Mutations in an antibody Fv modelled against a DUF4288 protein

A phenylalanine flanked by charged residues sits in a loop of the target, a DUF4288 domain-containing protein from Micromonospora. That loop, nearby strands and a short helical stretch form the site studied here. Nothing below comes from experiment: structures and outcomes alike are computed.

Target sequence: MARKTYQVIVRGRFAPLDDEQRAALLAKADDHDVFRAKFTEEGTVTYERSLLAFTFRCLVPATDEDGEAVVIGKAEALAAAAVSGIGADYRDLRSVSTDLDNIKIRRREHRYS

Starting Fv: VH: QVQLLESGAELARPGASVKLSCKASGYTSIFSITQWVRQRPGQGLEWIGAIVDDEGIIRYSQKFKGKATLTADTSSSTASMQLSSLASEDSAVYYCAREYLNKEYWGQGTSVTVSS VL: DIQMTQSPSSLSASLGGKVTITCKANQDIKKYIAWYQHKPGKGPRLLIYYDFTLQSGISSRFSGSGSGRDYSFSISNLEPEDAATYYCLQDGPSSSTFGGGTKLEIK

The predicted pose of the binder on its target:
Amino acid sequence: MARKTYQVIVRGRFAPLDDEQRAALLAKADDHDVFRAKFTEEGTVTYERSLLAFTFRCLVPATDEDGEAVVIGKAEALAAAAVSGIGADYRDLRSVSTDLDNIKIRRREHRYS
Amino acid sequence: QVQLLESGAELARPGASVKLSCKASGYTSIFSITQWVRQRPGQGLEWIGAIVDDEGIIRYSQKFKGKATLTADTSSSTASMQLSSLASEDSAVYYCAREYLNKEYWGQGTSVTVSS
Amino acid sequence: DIQMTQSPSSLSASLGGKVTITCKANQDIKKYIAWYQHKPGKGPRLLIYYDFTLQSGISSRFSGSGSGRDYSFSISNLEPEDAATYYCLQDGPSSSTFGGGTKLEIK
């Protein structure tokens, strides 16, 4: 049974934040710095001190039968949970993914069109 | 396996600029953080800066602001560092590092020699 | 930038022994510290990162501890391959800073 792993980036904008939410996010901003981001199955959320947008990064295990839409759906569910866990909400999500098992070999890199 | 292919050794005159490159191969990724570090002869490691490829976020050590300029090209998986206004104190071995699947990969180092 | 004072600058130890290296920051770094091994002719190698987490594939003979401004790194049951220079790195949100390094010789 083949097993794939997808690397997924979910980007979103914070829904409007009240003063208490802004203060809480700013107090923890060092823990959510982009240079500390990790791709894990649990995922990590990062944001800048402007508090306009966030990025969620995760790994999604999948089977050969799972389509990209399923993978993105799982990642966006995790992102929504993570944003809720830091005391915020979102108003949109936009995702990109890549199949980590789709390794390009060197002979394909030498192809000339 | 994952490899970092570094540009070759540089010999430069004082006041010149050089551009070092660090290309990753052996994996596919939509995100990378590339760090740059140097070691001058007889000295310890100095952290220069880091760049997030896909977001273009860059951080520099205060010492290297204006000295180093980091760029990245995600389509070629290549990160670059330009060193400007070279002086003898910039003669060093320069390393790049890249994270993939929570592992940190380092190049073997690129020598830069600034001769008067 | 944060300043990191690493000590000692060098030390010698016997096979099978234990060594401890320290780093002191000039402000609270909230356990955002990493430890690196560097051997001549090779790139540095990450051993331990944030919250004293061993990097995948690194022996549990390496460990870290500390809080606030004061941090320690230890190698137990020393092996010949442990001869290297070791560095702490403060992994900060705006920039990072290496300690001065500790050269370890194995007798």
């Amino acid at each position: 049974m083949a097993r794939k792993t997808y690397q997924v980036i979910v980007r979103g904008r914070f829904a409007p934040l009240d003063d208490e939410q802004r203060a809480a996010l700013l107090a923890k901003a060092d823990d959510h710095d982009v240079f500390r981001a990790k791709f894990t199955e649990e995922g990590t959320v990062t944001y800048e001190r402007s508090l306009l947008a966030f990025t969620f990064r995760c790994l999604v295990p999948a089977t050969d039968e799972d389509g990209e839409a399923v993978v993105i759906g799982k990642a966006e569910a995790l992102a929504a949970a993570a944003v809720s866990g830091i005391g915020a909400d979102y108003r949109d999500l936009r995702s990109v993914s890549t199949d980590l098992d789709n390794i390009k070999i060197r002979r394909r890199e030498h192809r000339y069109s | 396996q994952v490899q970092l292919l570094e540009s070759g050794a540089e010999l430069a005159r004082p006041g010149a600029s050089v551009k070092l490159s660090c290309k990753a191969s052996g994996y596919t990724s939509i995100f990378s953080i590339t760090q740059w570090v140097r070691q001058r002869p007889g000295q310890g490691l100095e952290w220069i800066g880091a760049i997030v490829d896909d977001e273009g976020i860059i951080r520099y050590s205060q010492k290297f602001k204006g000295k180093a300029t980091l760029t990245a090209d995600t389509s070629s998986s290549t990160a670059s560092m330009q060193l400007s206004s070279l002086a003898s104190e910039d003669s060093a071995v320069y390393y790049c590092a890249r994270e993939y699947l929570n592992k940190e990969y380092w190049g073997q180092g690129t020598s830069v020699t600034v001769s008067s | 930038d944060i300043q990191m004072t690493q000590s000692p600058s060098s030390l010698s130890a016997s096979l099978g022994g234990k060594v401890t290296i320290t780093c002191k920051a000039n402000q609270d770094i909230k356990k955002y510290i990493a430890w690196y091994q560097h051997k001549p002719g090779k790139g540095p190698r990450l051993l331990i990162y944030y919250d004293f987490t061993l990097q995948s594939g690194i022996s549990s003979r390496f460990s870290g501890s500390g809080s606030g401004r004061d941090y320690s790194f230890s190698i137990s049951n020393l092996e010949p391959e442990d001869a290297a220079t070791y560095y702490c790195l403060q992994d900060g949100p705006s920039s990072s800073t290496f300690g001065g390094g500790t050269k370890l010789e194995i007798k």

Binder residues carry H: for the heavy chain or L: for the light chain and are numbered sequentially, not by an antibody scheme. Unprefixed residues belong to the target. Each mutant is compared with the parent, the best design so far, which stays in place unless a mutant is said to replace it.

The first mutant combines H:S29Y, H:I51N, L:Y49Q and L:P93Y, and predicted affinity is essentially unchanged. In CDR-H1, H:Y29 gives up the serine's hydrogen bond to Q7, while in CDR-L3, L:Y93 rests on D30 as the proline does. The other two positions are marginal to the interface. A new salt bridge from H:R59 to E48 may offset the lost bond.

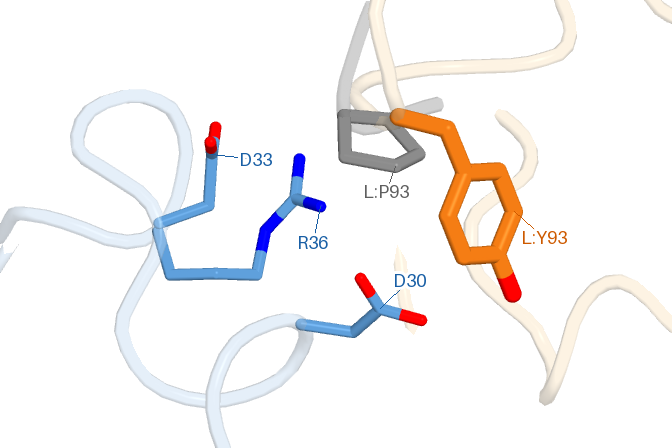
L:P93Y beside D30, D33 and R36, with the old side chain in gray, the new one in orange and target residues in blue. Here and below, any dashes link polar atoms that lie close in one sampled model; the text goes by what most predictions agree on, which may be fewer bonds.

L:Y32Q, in CDR-L1, is predicted to bind about as well as the parent. Glutamine loses the tyrosine's hydrogen bond to D31 but still lies against R36, which L:Y50 now also contacts. The bond to D31 appears dispensable here.

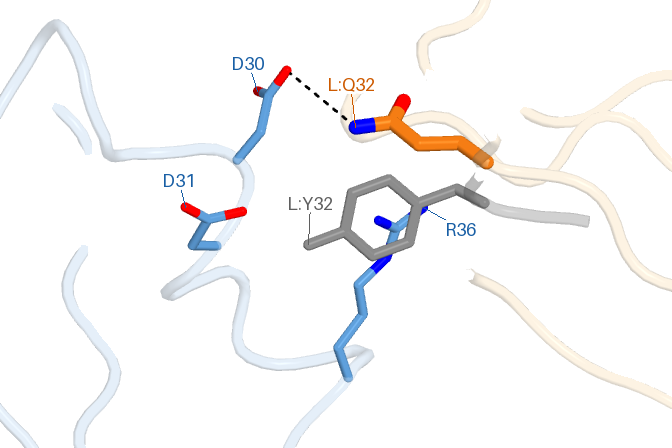
L:Y32Q with D30, D31 and R36.

With H:T28N, L:K30R, L:D91Y and L:P93G together, predicted affinity holds steady. H:N28 hydrogen-bonds to T98 and the D99 backbone, where threonine only grazes the surface. L:R30 forms salt bridges with D30 and D31 but brings its positive charge near R36. L:Y91 keeps a backbone hydrogen bond to R36, and L:G93 loses the packing on D30. Gains and costs may cancel.

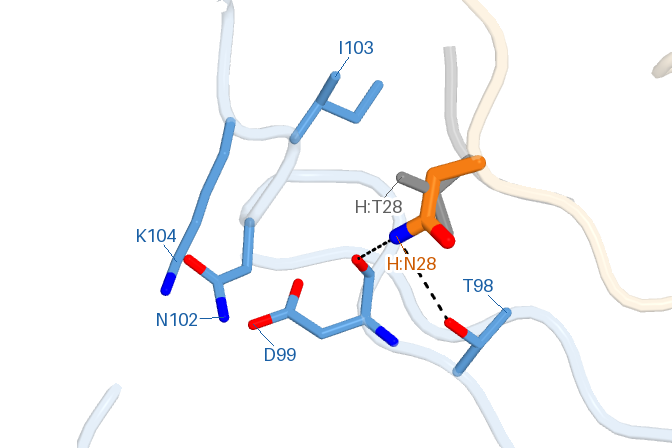
H:T28N near T98, D99, N102, I103 and K104.

L:G92T makes no appreciable difference to predicted affinity. Like glycine, threonine at this CDR-L3 position only brushes R36, so its added bulk finds little use.

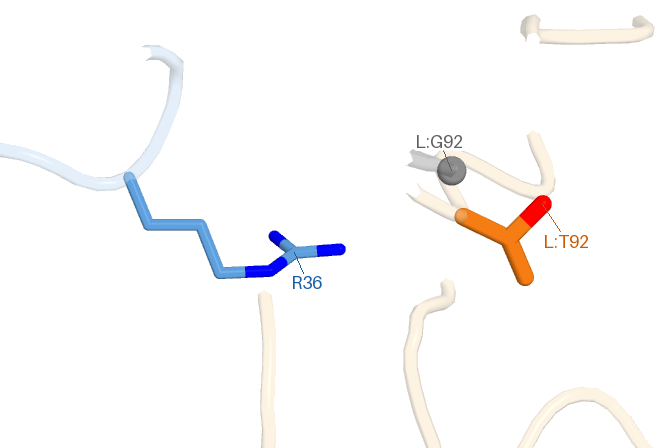
L:G92T next to R36.

The H:V52I mutant is predicted to bind much like the parent. Both residues at this CDR-H2 position pack against V34 and F35, suggesting that this hydrophobic patch accepts an extra carbon without rewarding it.

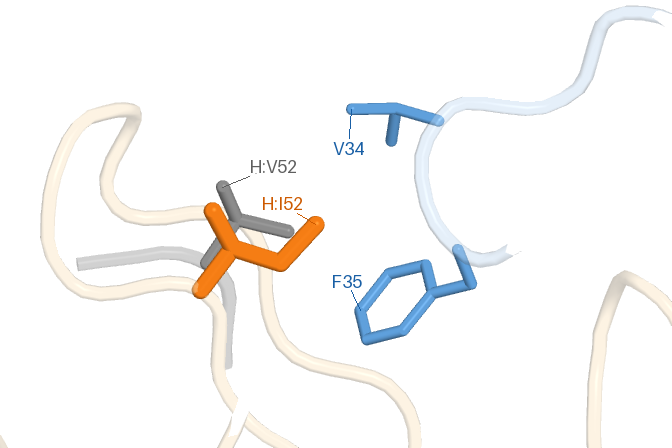
H:V52I against V34 and F35.

L:G92L leaves predicted affinity level. Leucine makes no lasting contact with the target, consistent with a position that has room to spare and little to grip.

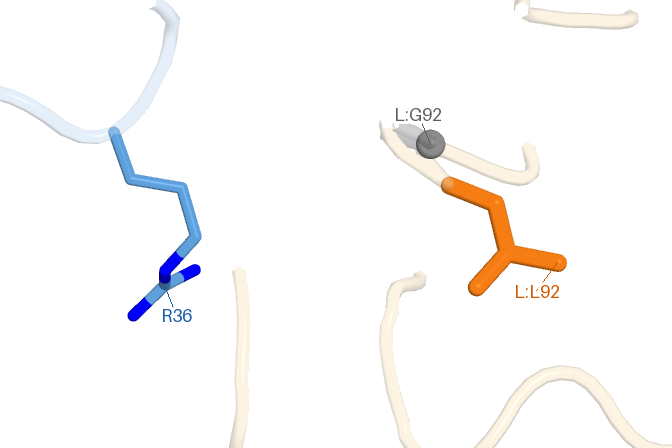
L:G92L and R36.

On introducing H:D54N in CDR-H2, predicted affinity rises, and this mutant becomes the parent. The aspartate's salt bridge to R11 disappears, and asparagine has no stable target contact. However, the neighbouring H:E55 now pairs with R11, L:Y49 packs against K38, and L:P93 against R36. Removing one of two adjacent negative charges may relieve repulsion within the CDR, though the contacts do not establish this.

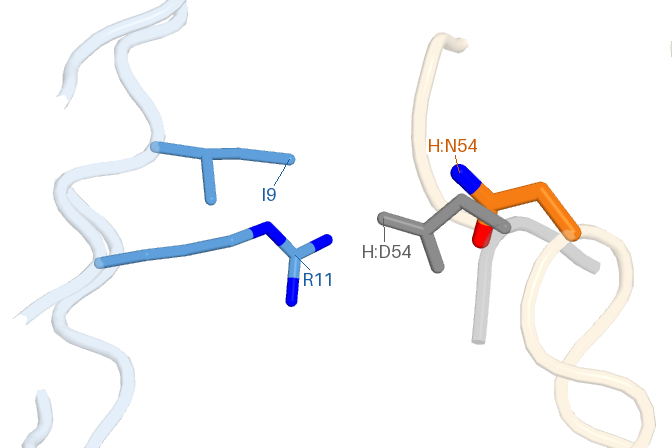
H:D54N near I9 and R11.

The mutant carrying H:Y27I, H:F31M, H:I57F and L:Y32L is predicted to bind far worse. In the parent, H:F31 lies against V34, A37, F39 and R57, H:I57 covers V34 and F35, and L:Y32 engages D31 and R36, whereas H:Y27 has no firm contact. No reliable binding arrangement emerges for the mutant. Reshaping several packed side chains at once is a plausible cause, but none can be singled out.

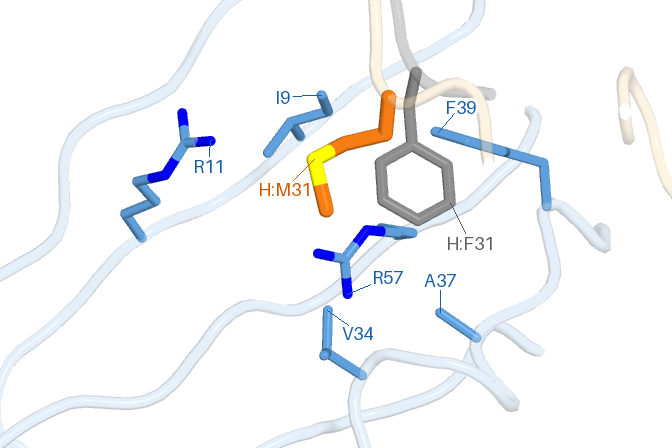
H:F31M among I9, R11, V34, A37, F39 and R57.

When H:E55Y, H:E99W, L:G92Y and L:P93N are combined, predicted affinity falls sharply. H:Y55 trades a salt bridge with R11 for hydrogen bonds to R11, T55 and R57, and H:W99 in CDR-H3 trades one with K38 for packing. L:Y92 bonds to D30 and R36, while L:N93 loses the proline's packing on D30, D33 and R36. The new aromatic contacts seem a poor substitute for the lost charge pairs and proline, although the blame cannot be apportioned.

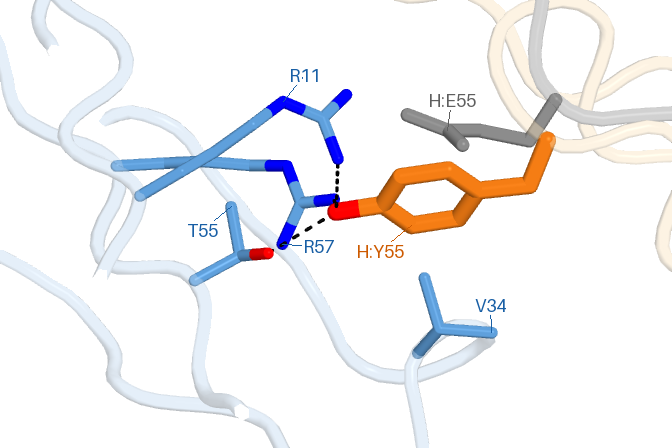
H:E55Y with R11, V34, T55 and R57.

H:F31Y, H:I33L, H:Y100D and L:Y32S give a mutant that is predicted to bind much worse. H:Y31 retains F39 and R57 but loses V34 and A37, and L:S32 hydrogen-bonds to R36 in place of the tyrosine's contacts. H:L33 still meets F35, and H:D100, like its predecessor, has no persistent partner. The Fv shifts on the target, H:V52 and H:I57 come off F35, and L:D91 loses its backbone bond to R36. This loosened hold on the loop may underlie the drop.

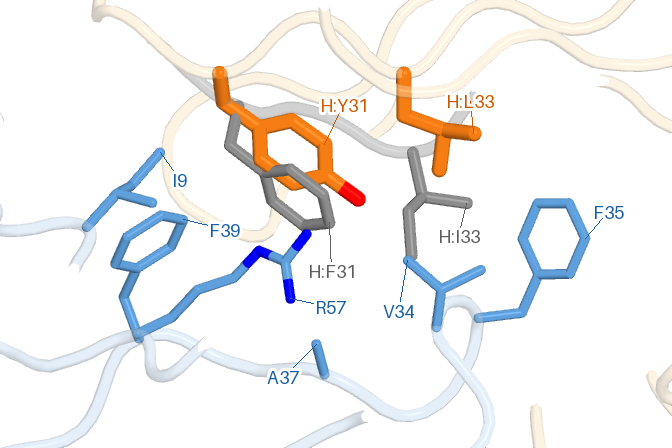
H:F31Y and H:I33L with I9, V34, F35, A37, F39 and R57.

Under the single mutation H:A50V, predicted affinity falls steeply. Valine still packs on F35, as alanine does, but H:V52 and H:I57 lose that ring and L:P93 loses R36. The likely reading is that this CDR-H2 position must stay small for F35 to settle among its other partners.

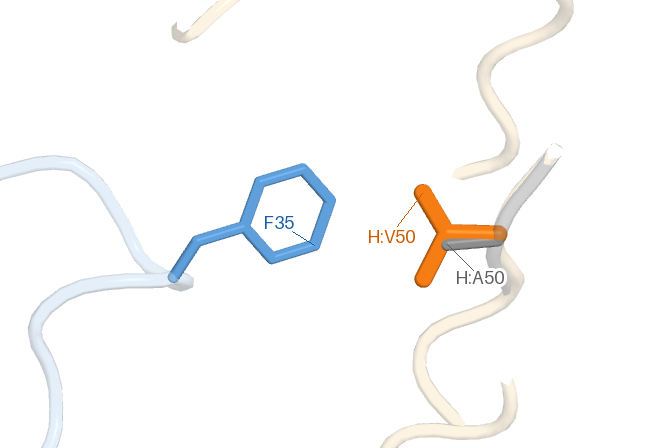
H:A50V at F35, with the old binder laid onto the new pose.

L:Y32N is predicted to bind worse. Asparagine hydrogen-bonds to R36 but gives up both the bond to D31 and the packing on D31 and R36. Glutamine, tolerated in the earlier parent, keeps the R36 packing, which suggests that a side chain long enough to lie along the arginine matters more than a hydrogen bond.

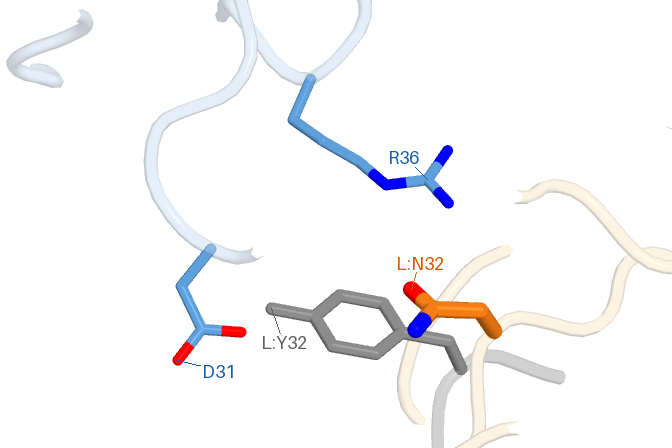
L:Y32N between D31 and R36.

With H:R59K in CDR-H2, predicted affinity rises, and the mutant is carried forward as the parent. Lysine keeps the packing on F35 and loses the salt bridge to D33. Its slimmer tip may fit better beside the ring, but no new contact accounts for the gain.

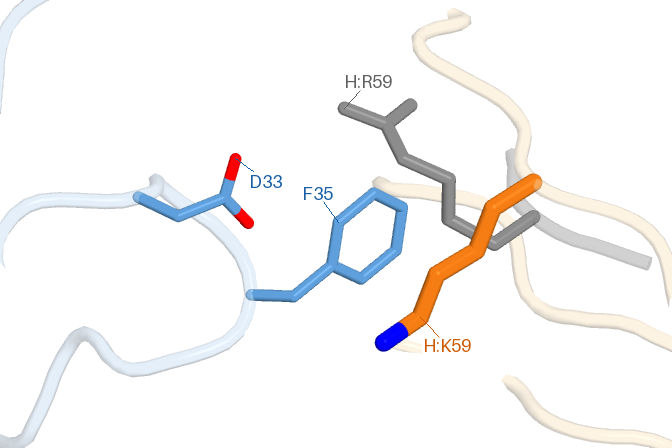
H:R59K beside D33 and F35.

H:T28N on its own leaves predicted affinity much the same. The amide adds hydrogen bonds to T98 and the D99 backbone while keeping the threonine's contact with I103. H:I30 gains S97 and T98, but H:F31 loses A37. Polar bonds at this edge may do little more than repay the cost of displacing water.

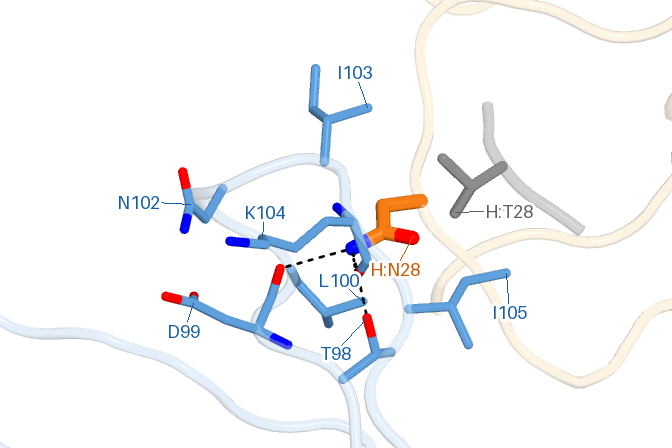
H:T28N with T98, D99, L100, N102, I103, K104 and I105.

The mutant joining H:T28N, H:Y100I, H:L101N and L:G92S is predicted to bind better and takes over as the parent. H:N28 bonds to T98 and the backbones of D99 and N102, and now rests on L100 and N102 rather than I103. In CDR-H3, H:N101 exchanges packing on L100 for a hydrogen bond to Q7. H:I100 and L:S92 make little or no contact, while L:Y50 gains a bond to the R36 backbone. Because H:T28N alone is neutral, the gain presumably needs at least one of the other mutations, perhaps through a better polar match to the strands.

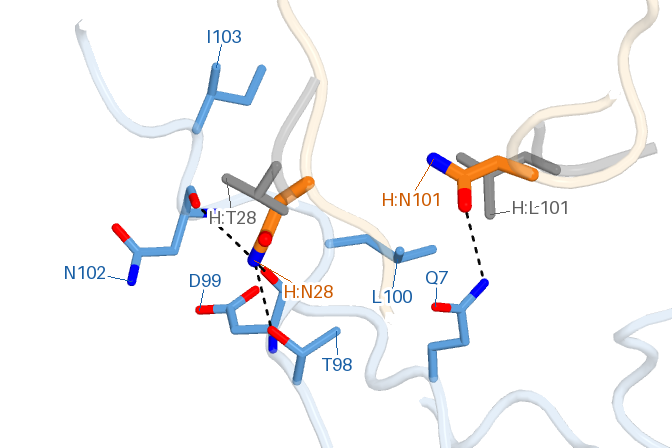
H:T28N and H:L101N with Q7, T98, D99, L100, N102 and I103, the old binder laid onto the new pose.

For H:F31N, predicted affinity falls by a wide margin. The phenyl ring packs against V34, A37, F39 and R57, whereas the small polar amide only skims Q7, I9, F39 and R57. This isolated change indicates that the largely hydrophobic hollow needs to be filled.

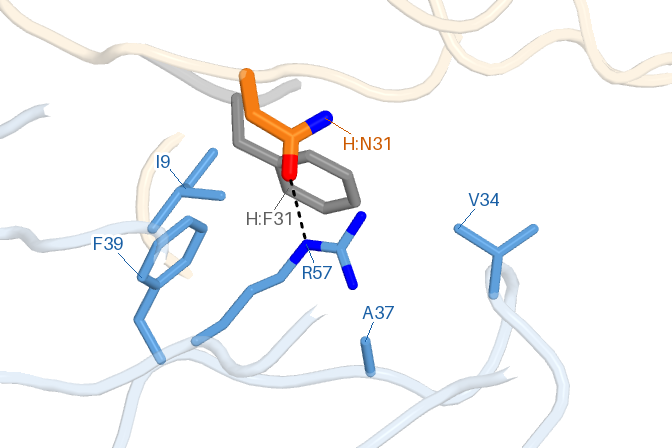
H:F31N among I9, V34, A37, F39 and R57.

The combination of H:G26Q, H:I51V, H:E99T and L:Y50I is predicted to bind about as well as the parent. H:Q26 and H:V51 remain peripheral. H:T99 loses the salt bridge to K38, and L:I50 the hydrogen bond to the R36 backbone, while H:S25 gains packing on R106 and H:N102 on K38. Neither lost bond seems indispensable, though the new packing may compensate.

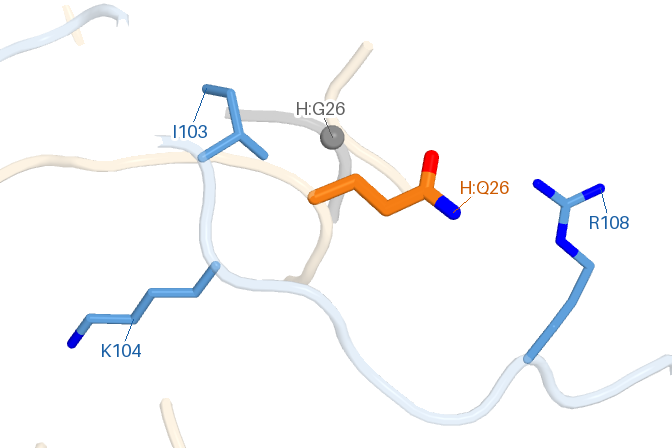
H:G26Q near I103, K104 and R108.

The best design overall carries H:T28N, H:D54N, H:R59K, H:Y100I, H:L101N and L:G92S. It is predicted to bind far better than the starting Fv, with a confidently modelled interface.

Final Fv: VH: QVQLLESGAELARPGASVKLSCKASGYNSIFSITQWVRQRPGQGLEWIGAIVDNEGIIKYSQKFKGKATLTADTSSSTASMQLSSLASEDSAVYYCAREINNKEYWGQGTSVTVSS VL: DIQMTQSPSSLSASLGGKVTITCKANQDIKKYIAWYQHKPGKGPRLLIYYDFTLQSGISSRFSGSGSGRDYSFSISNLEPEDAATYYCLQDSPSSSTFGGGTKLEIK

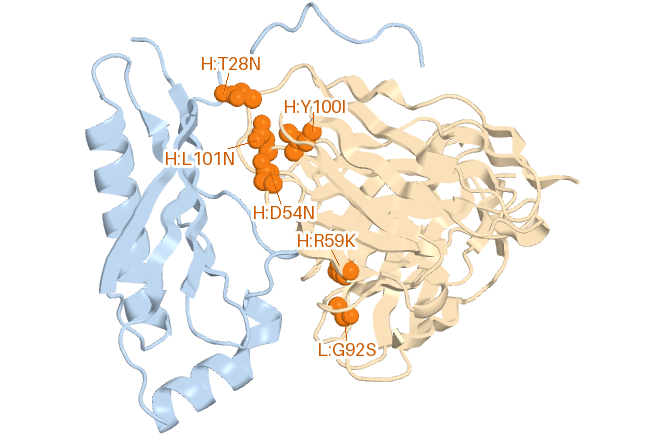
The final complex, with the target in pale blue, the binder in pale orange and side chains that differ from the start as orange spheres.

The predictions favor a hydrophobic grip on the target loop: phenylalanine at H:31 against V34, A37, F39 and R57, and a cradle for F35 made of H:I33, a small H:A50, valine or isoleucine at H:52, H:I57 and lysine rather than arginine at H:59. Along the strands, the favored design packs H:I30 on I9 and V96 to T98, with polar H:S29 and H:N101 bonding to Q7 and H:N28 to T98. It pairs H:E55 with R11 and R57 beside a neutral H:N54, and H:E99 with K38, although that pair appears replaceable. R36 is best served by a long side chain at L:32, with L:D91 bonding to it, while L:92 tolerates several residues. The predictions argue against added bulk at H:50, a short polar residue at H:31 or L:32, and assuming that another salt bridge or hydrogen bond will improve binding.